The target is the post-SET domain-containing protein from Planctomycetia, and the binder is a nanobody (VHH). Residues are numbered sequentially along each chain shown.

Target sequence: MRIYPRHLPVIADEPQAEEFRVIDVDDHRGQGVEVLRRFAAGELLFRMNGVLRDYVTQYTLQVGPNEHLDDPYVGGKVLHCCDPNSMLEPRTRCYIAVRDIEPGELLTMDYDLTEDYLFKAFECRCGADNCRGYVAGRLAEVPAVANA

Starting nanobody sequence: QVQLVESGGGLVQAGGSLRLSCAASGRTSSISTMGWFRQAPGKEREFVAAIRWISGSTYYADSVKGRFTISRDNAKNTVYLQMNSLKPEDTAVYYCAAAENIFKPVLAPGSYDYWGQGTQVTVSS

Structure prediction before any mutation:
């Protein structure tokens, strides 16, 4: 069953409701994408749909220089983790599992691997051993408090 | 700084029902998920059920699906496990657990930061 709204064209490898769902996570993070079946490392998760923009919004993912795919339905709701279980491949606009993912896990990606600048930088509380503490995009300056 | 207190355990005949409760106190605003695990003598602790605090999404071990129901009362910081159609195989100490990190696997005991003392459930045949 399709997750994307009916007015968007159907695309290959789009997310299905049997495999993923959007859930409320908490007040700080808002929403996230939950996995409903097992995926193996290296497996295709889904291809993003959306509108290509030359500016950043809360739900864009950068797919090239000044190219931001605005997906407020699924792909733009994948949360950040400094030790993520998935990655976004910008050329294909596909999420790929980087390790085995179990049902009930939230999908995560490292925003600093794709995003020059985030719509809103944030203090990171992902809990990973390598957590950077602050995430703003790969070209953004780290606040002085984070370097103290 | 979260304390969990289970109640509702006891002795019941096969086919019967029990309702377990777990009251959370302390810094409960940090909780993302609450769950139930069980451990029979000589066996490893196994997942039973979990519920995400905000979304209300529920998760069940295959062995209990259709028989057990997890629910929550956020105003009381309490989760419940309604156990119906109980079998002798359900005999175990049942532990309430709470997790702070939303990114850890819901089914894994290592994801949970706080544990209750456990409550005994005994199902006689």
């Amino acid at each position: 069953m399709r997750i994307y709204p009916r007015h968007l064209p159907v695309i290959a490898d789009e997310p299905q409701a049997e495999e993923f769902r959007v859930i409320d996570v908490d007040d700080h993070r808002g929403q996230g994408v939950e996995v409903l079946r097992r995926f193996a490392a290296g497996e295709l998760l889904f291809r993003m749909n959306g509108v290509l923009r030359d500016y950043v919004t809360q739900y864009t993912l950068q797919v090239g220089p000044n190219e931001h795919l605005d997906d407020p339905y699924v792909g733009g709701k994948v949360l950040h983790c400094c030790d993520p279980n998935s990655m976004l491949e910008p050329r294909t606009r596909c999420y790929i599992a980087v390790r085995d993912i179990e049902p009930g896990e939230l999908l995560t990606m490292d925003y600093d691997l794709t995003e020059d600048y985030l719509f809103k930088a944030f203090e990171c509380r992902c809990g990973a051993d390598n957590c950077r503490g602050y995430v703003a995009g790969r070209l953004a300056e780290v606040p002085a408090v984070a370097n103290a | 700084q979260v304390q969990l207190v289970e109640s509702g355990g006891g002795l019941v005949q096969a086919g019967g029902s029990l309702r377990l409760s777990c009251a959370a106190s302390g810094r409960t605003s940090s909780i993302s998920t609450m769950g139930w695990f069980r451990q029979a003598p000589g066996k490893e602790r196994e997942f039973v059920a979990a519920i995400r605090w905000i979304s209300g999404s529920t998760y069940y071990a295959d062995s209990v699906k259709g028989r057990f129901t997890i629910s929550r009362d956020n105003a009381k910081n309490t989760v419940y496990l309604q156990m119906n159609s109980l079998k002798p195989e359900d005999t175990a100490v049942y532990y309430c657990a709470a997790a702070e990190n939303i990114f850890k696997p819901v089914l894994a005991p290592g994801s949970y930061d706080y544990w209750g003392q456990g409550t005994q459930v005994t199902v006689s045949s």

The structures and outcomes below are all computed by a prediction model, not measured, and may not reflect real binding.

## Step 1: S55P/F103M

Q: The template is the best design so far, which here is the starting nanobody. Two mutations are made together: S55P in CDR2 and F103M in CDR3. What happens to the complex?

A: The pair is predicted to destabilize the complex strongly, so the template stays as it is. In the template, binder S55 has only slight contact with target I23 and D24. Binder F103 is far more engaged, lying against target R29, L79, L106, T108 and C126. With both mutations in place, the model no longer settles on a reliable position for either side chain. Methionine is still hydrophobic but lacks the aromatic ring, and that loss may matter; S55P may equally be to blame, since the two are not tested apart.

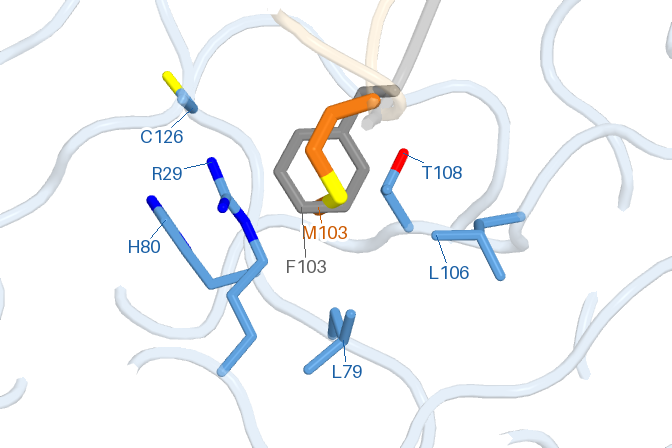
Close-up of F103M, with the old side chain in gray, the new one in orange and target residues in blue, including R29, L79, L106, T108 and C126. These views use one predicted model apiece and draw its polar contacts as dashes; the text goes by what most predictions agree on, which may be fewer bonds.

## Step 2: I102P

Q: Next door in CDR3, binder I102 is replaced by proline. Does the complex gain or lose?

A: I102P is predicted to stabilize the complex, and it joins the template. The isoleucine touches target V25, R29 and L106; the proline keeps V25 and R29 but gives up L106. Elsewhere, binder F103 adds a contact with target C81, while binder P105 loses its contact with target E105. The contact changes are mixed and don't account for the gain by themselves. One plausible inference is that proline, being rigid, helps hold the loop in a shape that suits binding while still offering a nonpolar surface.

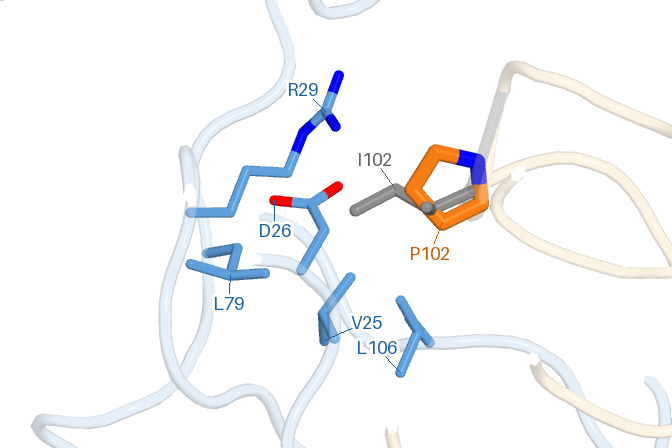
Close-up of I102P beside target residues V25, R29 and L106.

## Step 3: I54L

Q: In CDR2, binder I54 rests against target D24 and V25. What does the mutation I54L, a swap between two side chains of the same size, do?

A: It is predicted to destabilize the complex, and the template is unchanged. Leucine keeps both contacts and even adds target D26. More contact therefore does not mean a better design here, and the contact list offers no explanation for the loss.

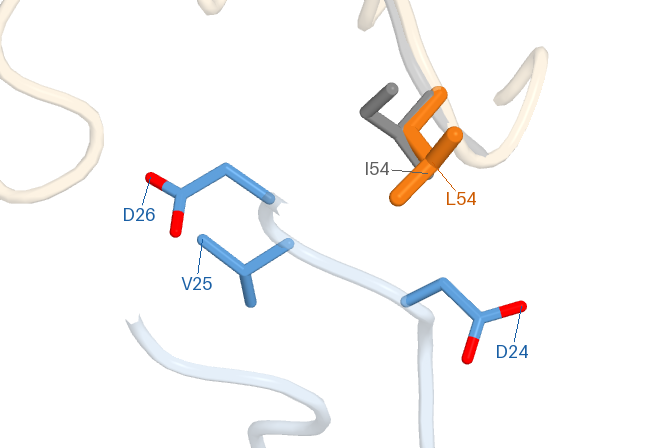
Close-up of I54L beside target residues D24, V25 and D26.

## Step 4: S57N/F103I

Q: The template now takes S57N in CDR2 together with F103I in CDR3. How does the complex respond?

A: A strong destabilization is predicted, and neither mutation is kept. Before the change, binder S57 hydrogen-bonds to target R21, and binder F103 lies against target R29, L79, C81, L106, T108 and C126. Afterwards the model gives no trustworthy placement for either new residue. Isoleucine is smaller than phenylalanine and has no ring, so it may fill this largely nonpolar site less well, but the share owed to S57N cannot be separated out.

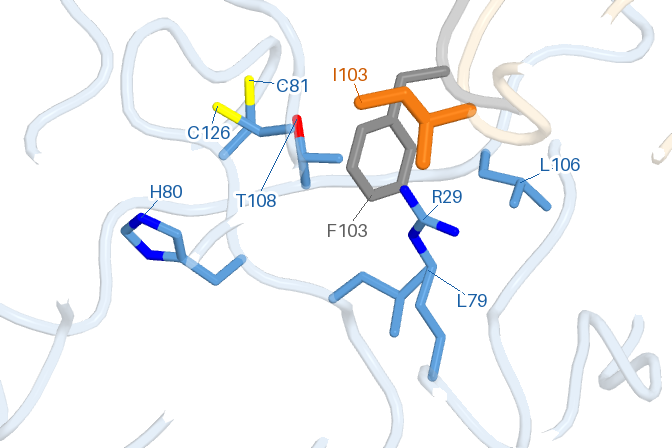
Close-up of F103I beside target residues R29, L79, C81, L106, T108 and C126.

## Step 5: P102N

Q: The proline now at binder position 102 in CDR3 is exchanged for asparagine. Is the complex helped or harmed?

A: P102N is predicted to destabilize the complex strongly, so P102 remains in the template. The proline sits against target V25 and R29, and once asparagine replaces it the model finds no dependable position for the residue. The likely reason is polarity: asparagine's amide is a poor partner for the nonpolar side chain of V25.

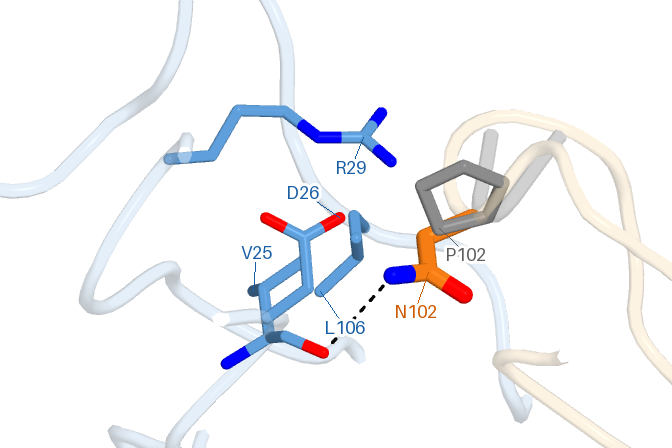
Close-up of P102N beside target residues V25 and R29.

## Step 6: I54D/N101V

Q: Two mutations are combined: I54D in CDR2 and N101V in CDR3. What is the result?

A: The complex is predicted to be destabilized by a wide margin, and the template is left alone. Binder I54 had been touching target D24 and V25, and the side chain of binder N101 had been hydrogen-bonding to the backbone of target C126. Neither replacement is placed with confidence. Charge probably counts against I54D, since it brings a negative side chain close to the negative D24. N101V also removes a side chain able to hydrogen-bond, so the damage can't be assigned to one mutation.

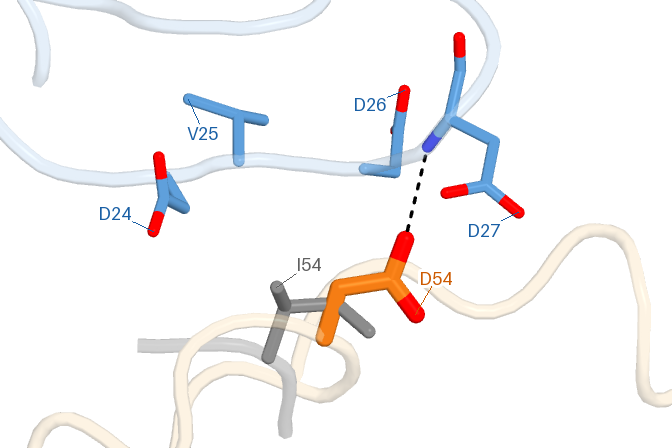
Close-up of I54D beside target residues D24, V25 and D26.

## Step 7: F103L

Q: Binder F103 in CDR3 is changed again, this time alone and to leucine. Which way does the prediction go?

A: F103L is predicted to stabilize the complex and becomes part of the template. Leucine holds on to target L106, T108 and C126 but lets go of R29, L79 and C81. Meanwhile binder R52 gains contact with target L106, and binder P105 touches target E105 again. The smaller side chain may let the neighboring parts of the interface fit more closely, though the contacts only hint at this.

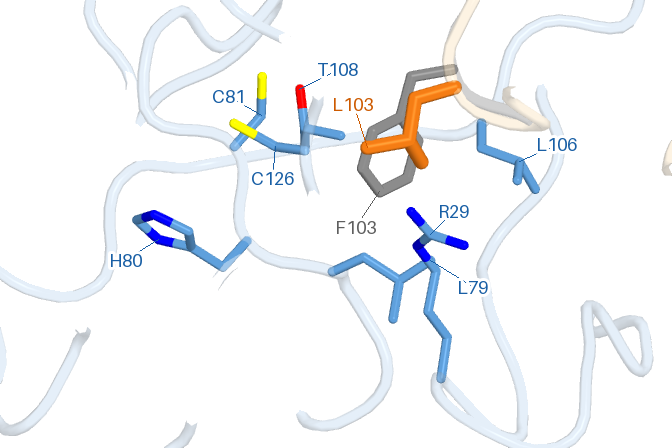
Close-up of F103L beside target residues R29, L79, C81, L106, T108 and C126.

## Step 8: P102Q

Q: Binder P102 in CDR3 is mutated to glutamine, a longer side chain than asparagine with the same amide group. Does the complex tolerate it?

A: No: P102Q is predicted to destabilize the complex strongly, and the proline stays. Its contacts with target V25 and R29 are replaced by a residue the model cannot place reliably. As with asparagine, a polar amide seems a poor substitute for a nonpolar side chain here, and the extra length does not rescue it.

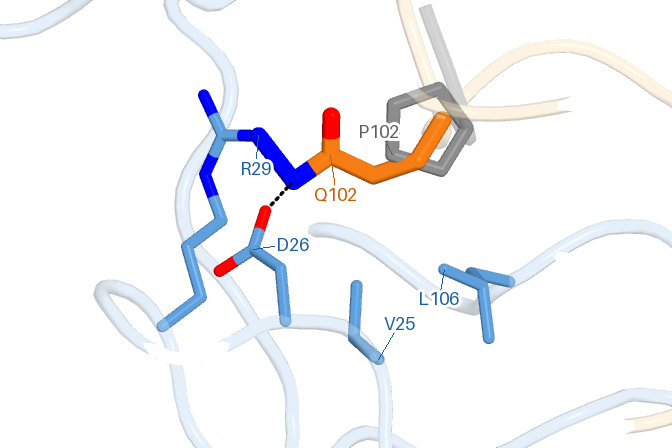
Close-up of P102Q beside target residues V25 and R29.

## Step 9: L107F

Q: Further along CDR3, binder L107 becomes phenylalanine. Does a larger, aromatic side chain pay off?

A: The mutation is predicted to destabilize the complex, and L107 is retained. The leucine makes only slight contact with target E102 and P103, whereas phenylalanine lies more firmly against E102. That gain brings no predicted benefit, perhaps because a bulky nonpolar ring has little to offer a charged glutamate.

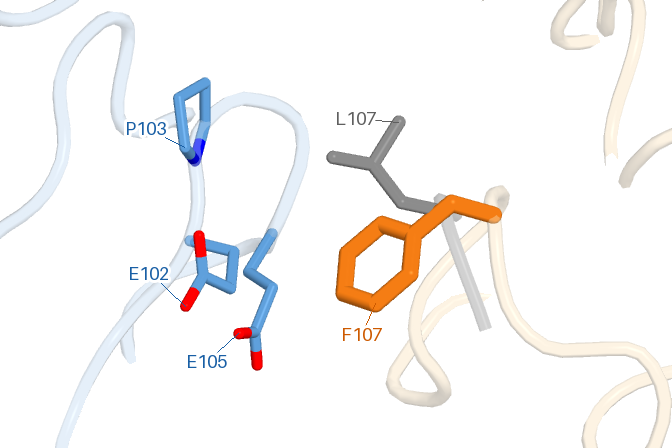
Close-up of L107F beside target residues E102 and P103.

## Step 10: P105A/L107S

Q: Two CDR3 side chains are trimmed at once, through P105A and L107S. What follows?

A: This pair is predicted to destabilize the complex, and the template does not change. Alanine at binder position 105 still touches target E105, as the proline did. Serine at position 107 loses the leucine's slight contact with target E102 and P103. The lost contact may contribute, but the proline-to-alanine change could matter too, and the two are not separated.

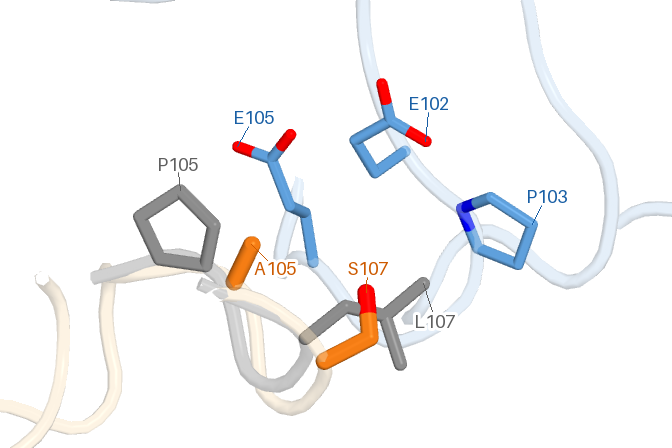
Close-up of P105A and L107S beside target residues E102, P103 and E105.

## Step 11: P105H

Q: Binder P105 in CDR3, which sits against target E105, is mutated to histidine. What does the model expect?

A: It expects P105H to destabilize the complex strongly, so P105 is kept. Histidine preserves the contact with target E105 and adds E102, yet the outcome is much poorer. The contacts do not explain this; losing proline's rigidity in the loop is one possible cause.

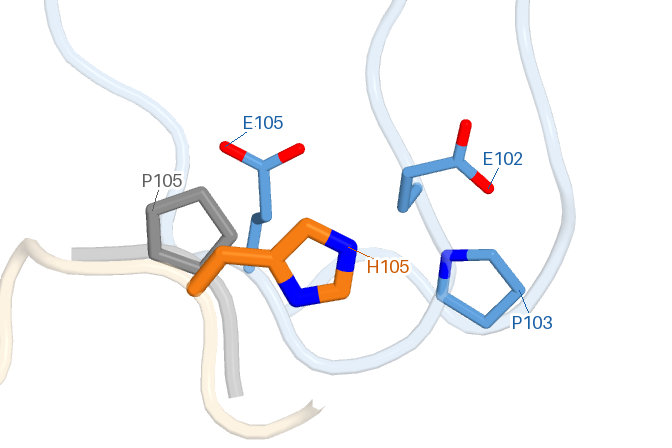
Close-up of P105H beside target residues E102 and E105.

## Step 12: L103I

Q: The leucine now at binder position 103 in CDR3 is swapped for isoleucine, with the same atoms branched differently. Does so small a change matter?

A: It matters a great deal: L103I is predicted to destabilize the complex strongly, and L103 stays. Isoleucine keeps target T108 and C126 and picks up C81, but loses L106. Since size and hydrophobicity are nearly the same, the side chain's shape is the likeliest cause.

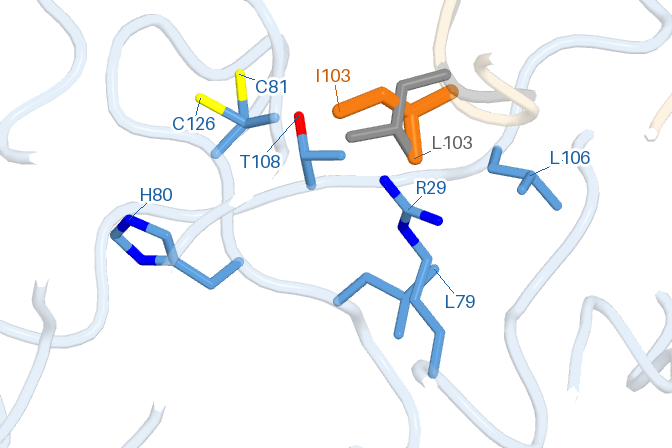
Close-up of L103I beside target residues C81, L106, T108 and C126.

## Step 13: I54S/Y59H

Q: Two CDR2 mutations arrive together, I54S and Y59H. What becomes of the complex?

A: The pair is predicted to stabilize the complex, and both mutations enter the template. Binder S54 has only slight contact with target D24 and V25, less than the isoleucine had. Binder H59 keeps what Y59 had: a hydrogen bond to target E34 and contact with E34 and G104. Around them, binder R52 forms a salt bridge with target E34, binder S57 hydrogen-bonds to E34, and binder V106 touches target G104. The added polar and charged partners for the acidic E34 probably help, but neither mutation can claim the credit alone.

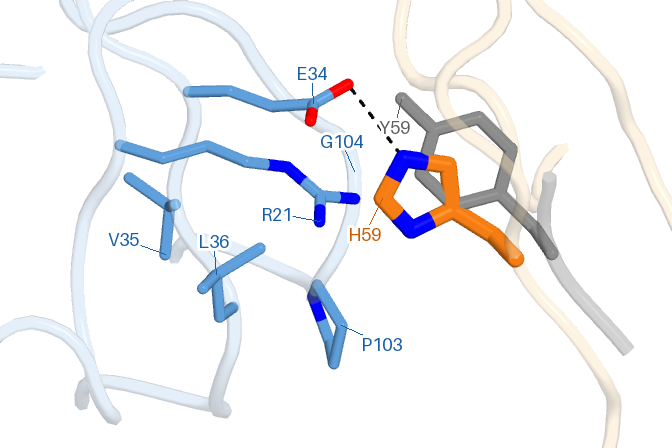
Close-up of Y59H beside target residues E34 and G104.

## Step 14: H59R

Q: Binder H59 in CDR2 hydrogen-bonds to the negatively charged target E34. What if it becomes arginine, which is positively charged?

A: H59R is predicted to destabilize the complex strongly, and the histidine remains. Despite its opposite charge, arginine loses the hydrogen bond to target E34 and the contacts with E34 and G104, resting against P103 instead. Binder V106 and L107 also lose their contacts with target G104 and E102. Arginine's greater length may be what makes it a poor fit here.

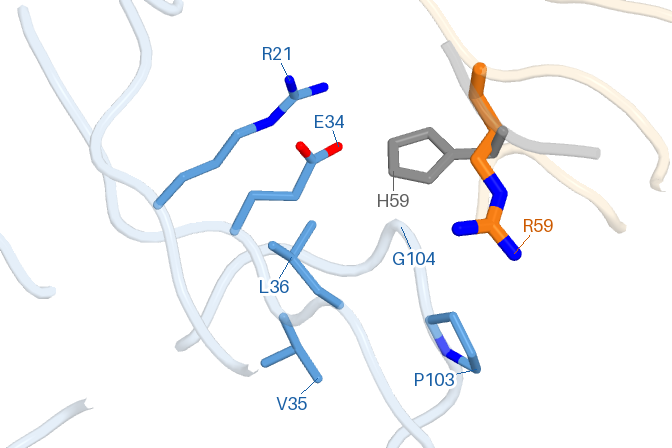
Close-up of H59R beside target residues E34, P103 and G104.

## Step 15: R52L/S55L

Q: Finally, two CDR2 residues both become leucine: R52L and S55L. How does the complex fare?

A: The double mutation is predicted to destabilize the complex strongly, and the template stands. Binder R52 had a salt bridge with target E34, a hydrogen bond to the backbone of G104 and contact with L106, while binder S55 touched I23. Neither leucine is placed with confidence. Leucine cannot replace arginine's charge or hydrogen bonds, which probably weighs heavily, though S55L may add to the harm.

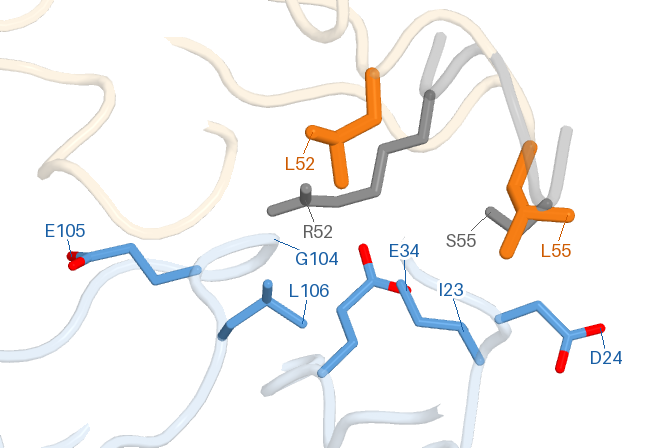
Close-up of R52L and S55L beside target residues I23, E34, G104 and L106.

## The final design

Q: Which mutations does the best design carry?

A: It carries I54S, Y59H, I102P and F103L, and together they are predicted to stabilize the complex by a large margin over the starting nanobody.

Final nanobody sequence: QVQLVESGGGLVQAGGSLRLSCAASGRTSSISTMGWFRQAPGKEREFVAAIRWSSGSTHYADSVKGRFTISRDNAKNTVYLQMNSLKPEDTAVYYCAAAENPLKPVLAPGSYDYWGQGTQVTVSS

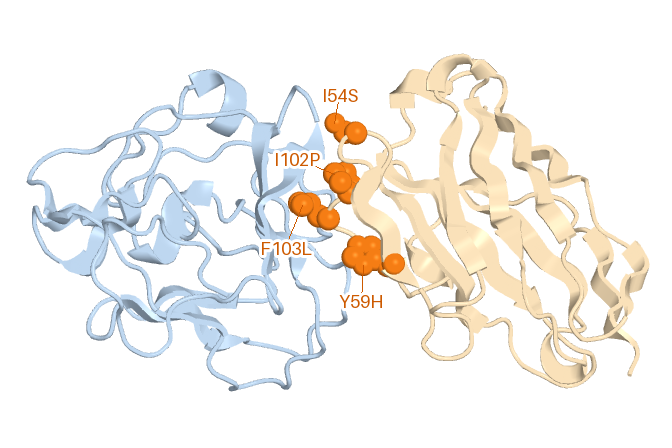
The whole final complex, with the target in pale blue, the binder in pale orange and the side chains that differ from the start as orange spheres.

## What this target wants from a binder

Q: Which positions carry the interface, and what does each need?

A: In CDR2, the predictions favor polar and charged side chains around target E34. R52 supplies a positive charge, with S57 and H59 as hydrogen-bonding partners; arginine at 59 is to be avoided. At 54, serine is favored alongside H59, while leucine is disfavored and aspartate fares badly in a pair, near target D24.

In CDR3, position 102 favors a nonpolar side chain, proline above isoleucine, and amides are to be avoided. Position 103 favors leucine, then phenylalanine; isoleucine does badly, both alone and in a pair, so being hydrophobic is not enough. Proline is the safest choice at 105, and leucine at 107. N101 is worth keeping for its hydrogen bond to the backbone of target C126, though its replacement was tested only in a pair.

Extra contacts are no guarantee: I54L, L107F and P105H all gain some and are still predicted to weaken the complex.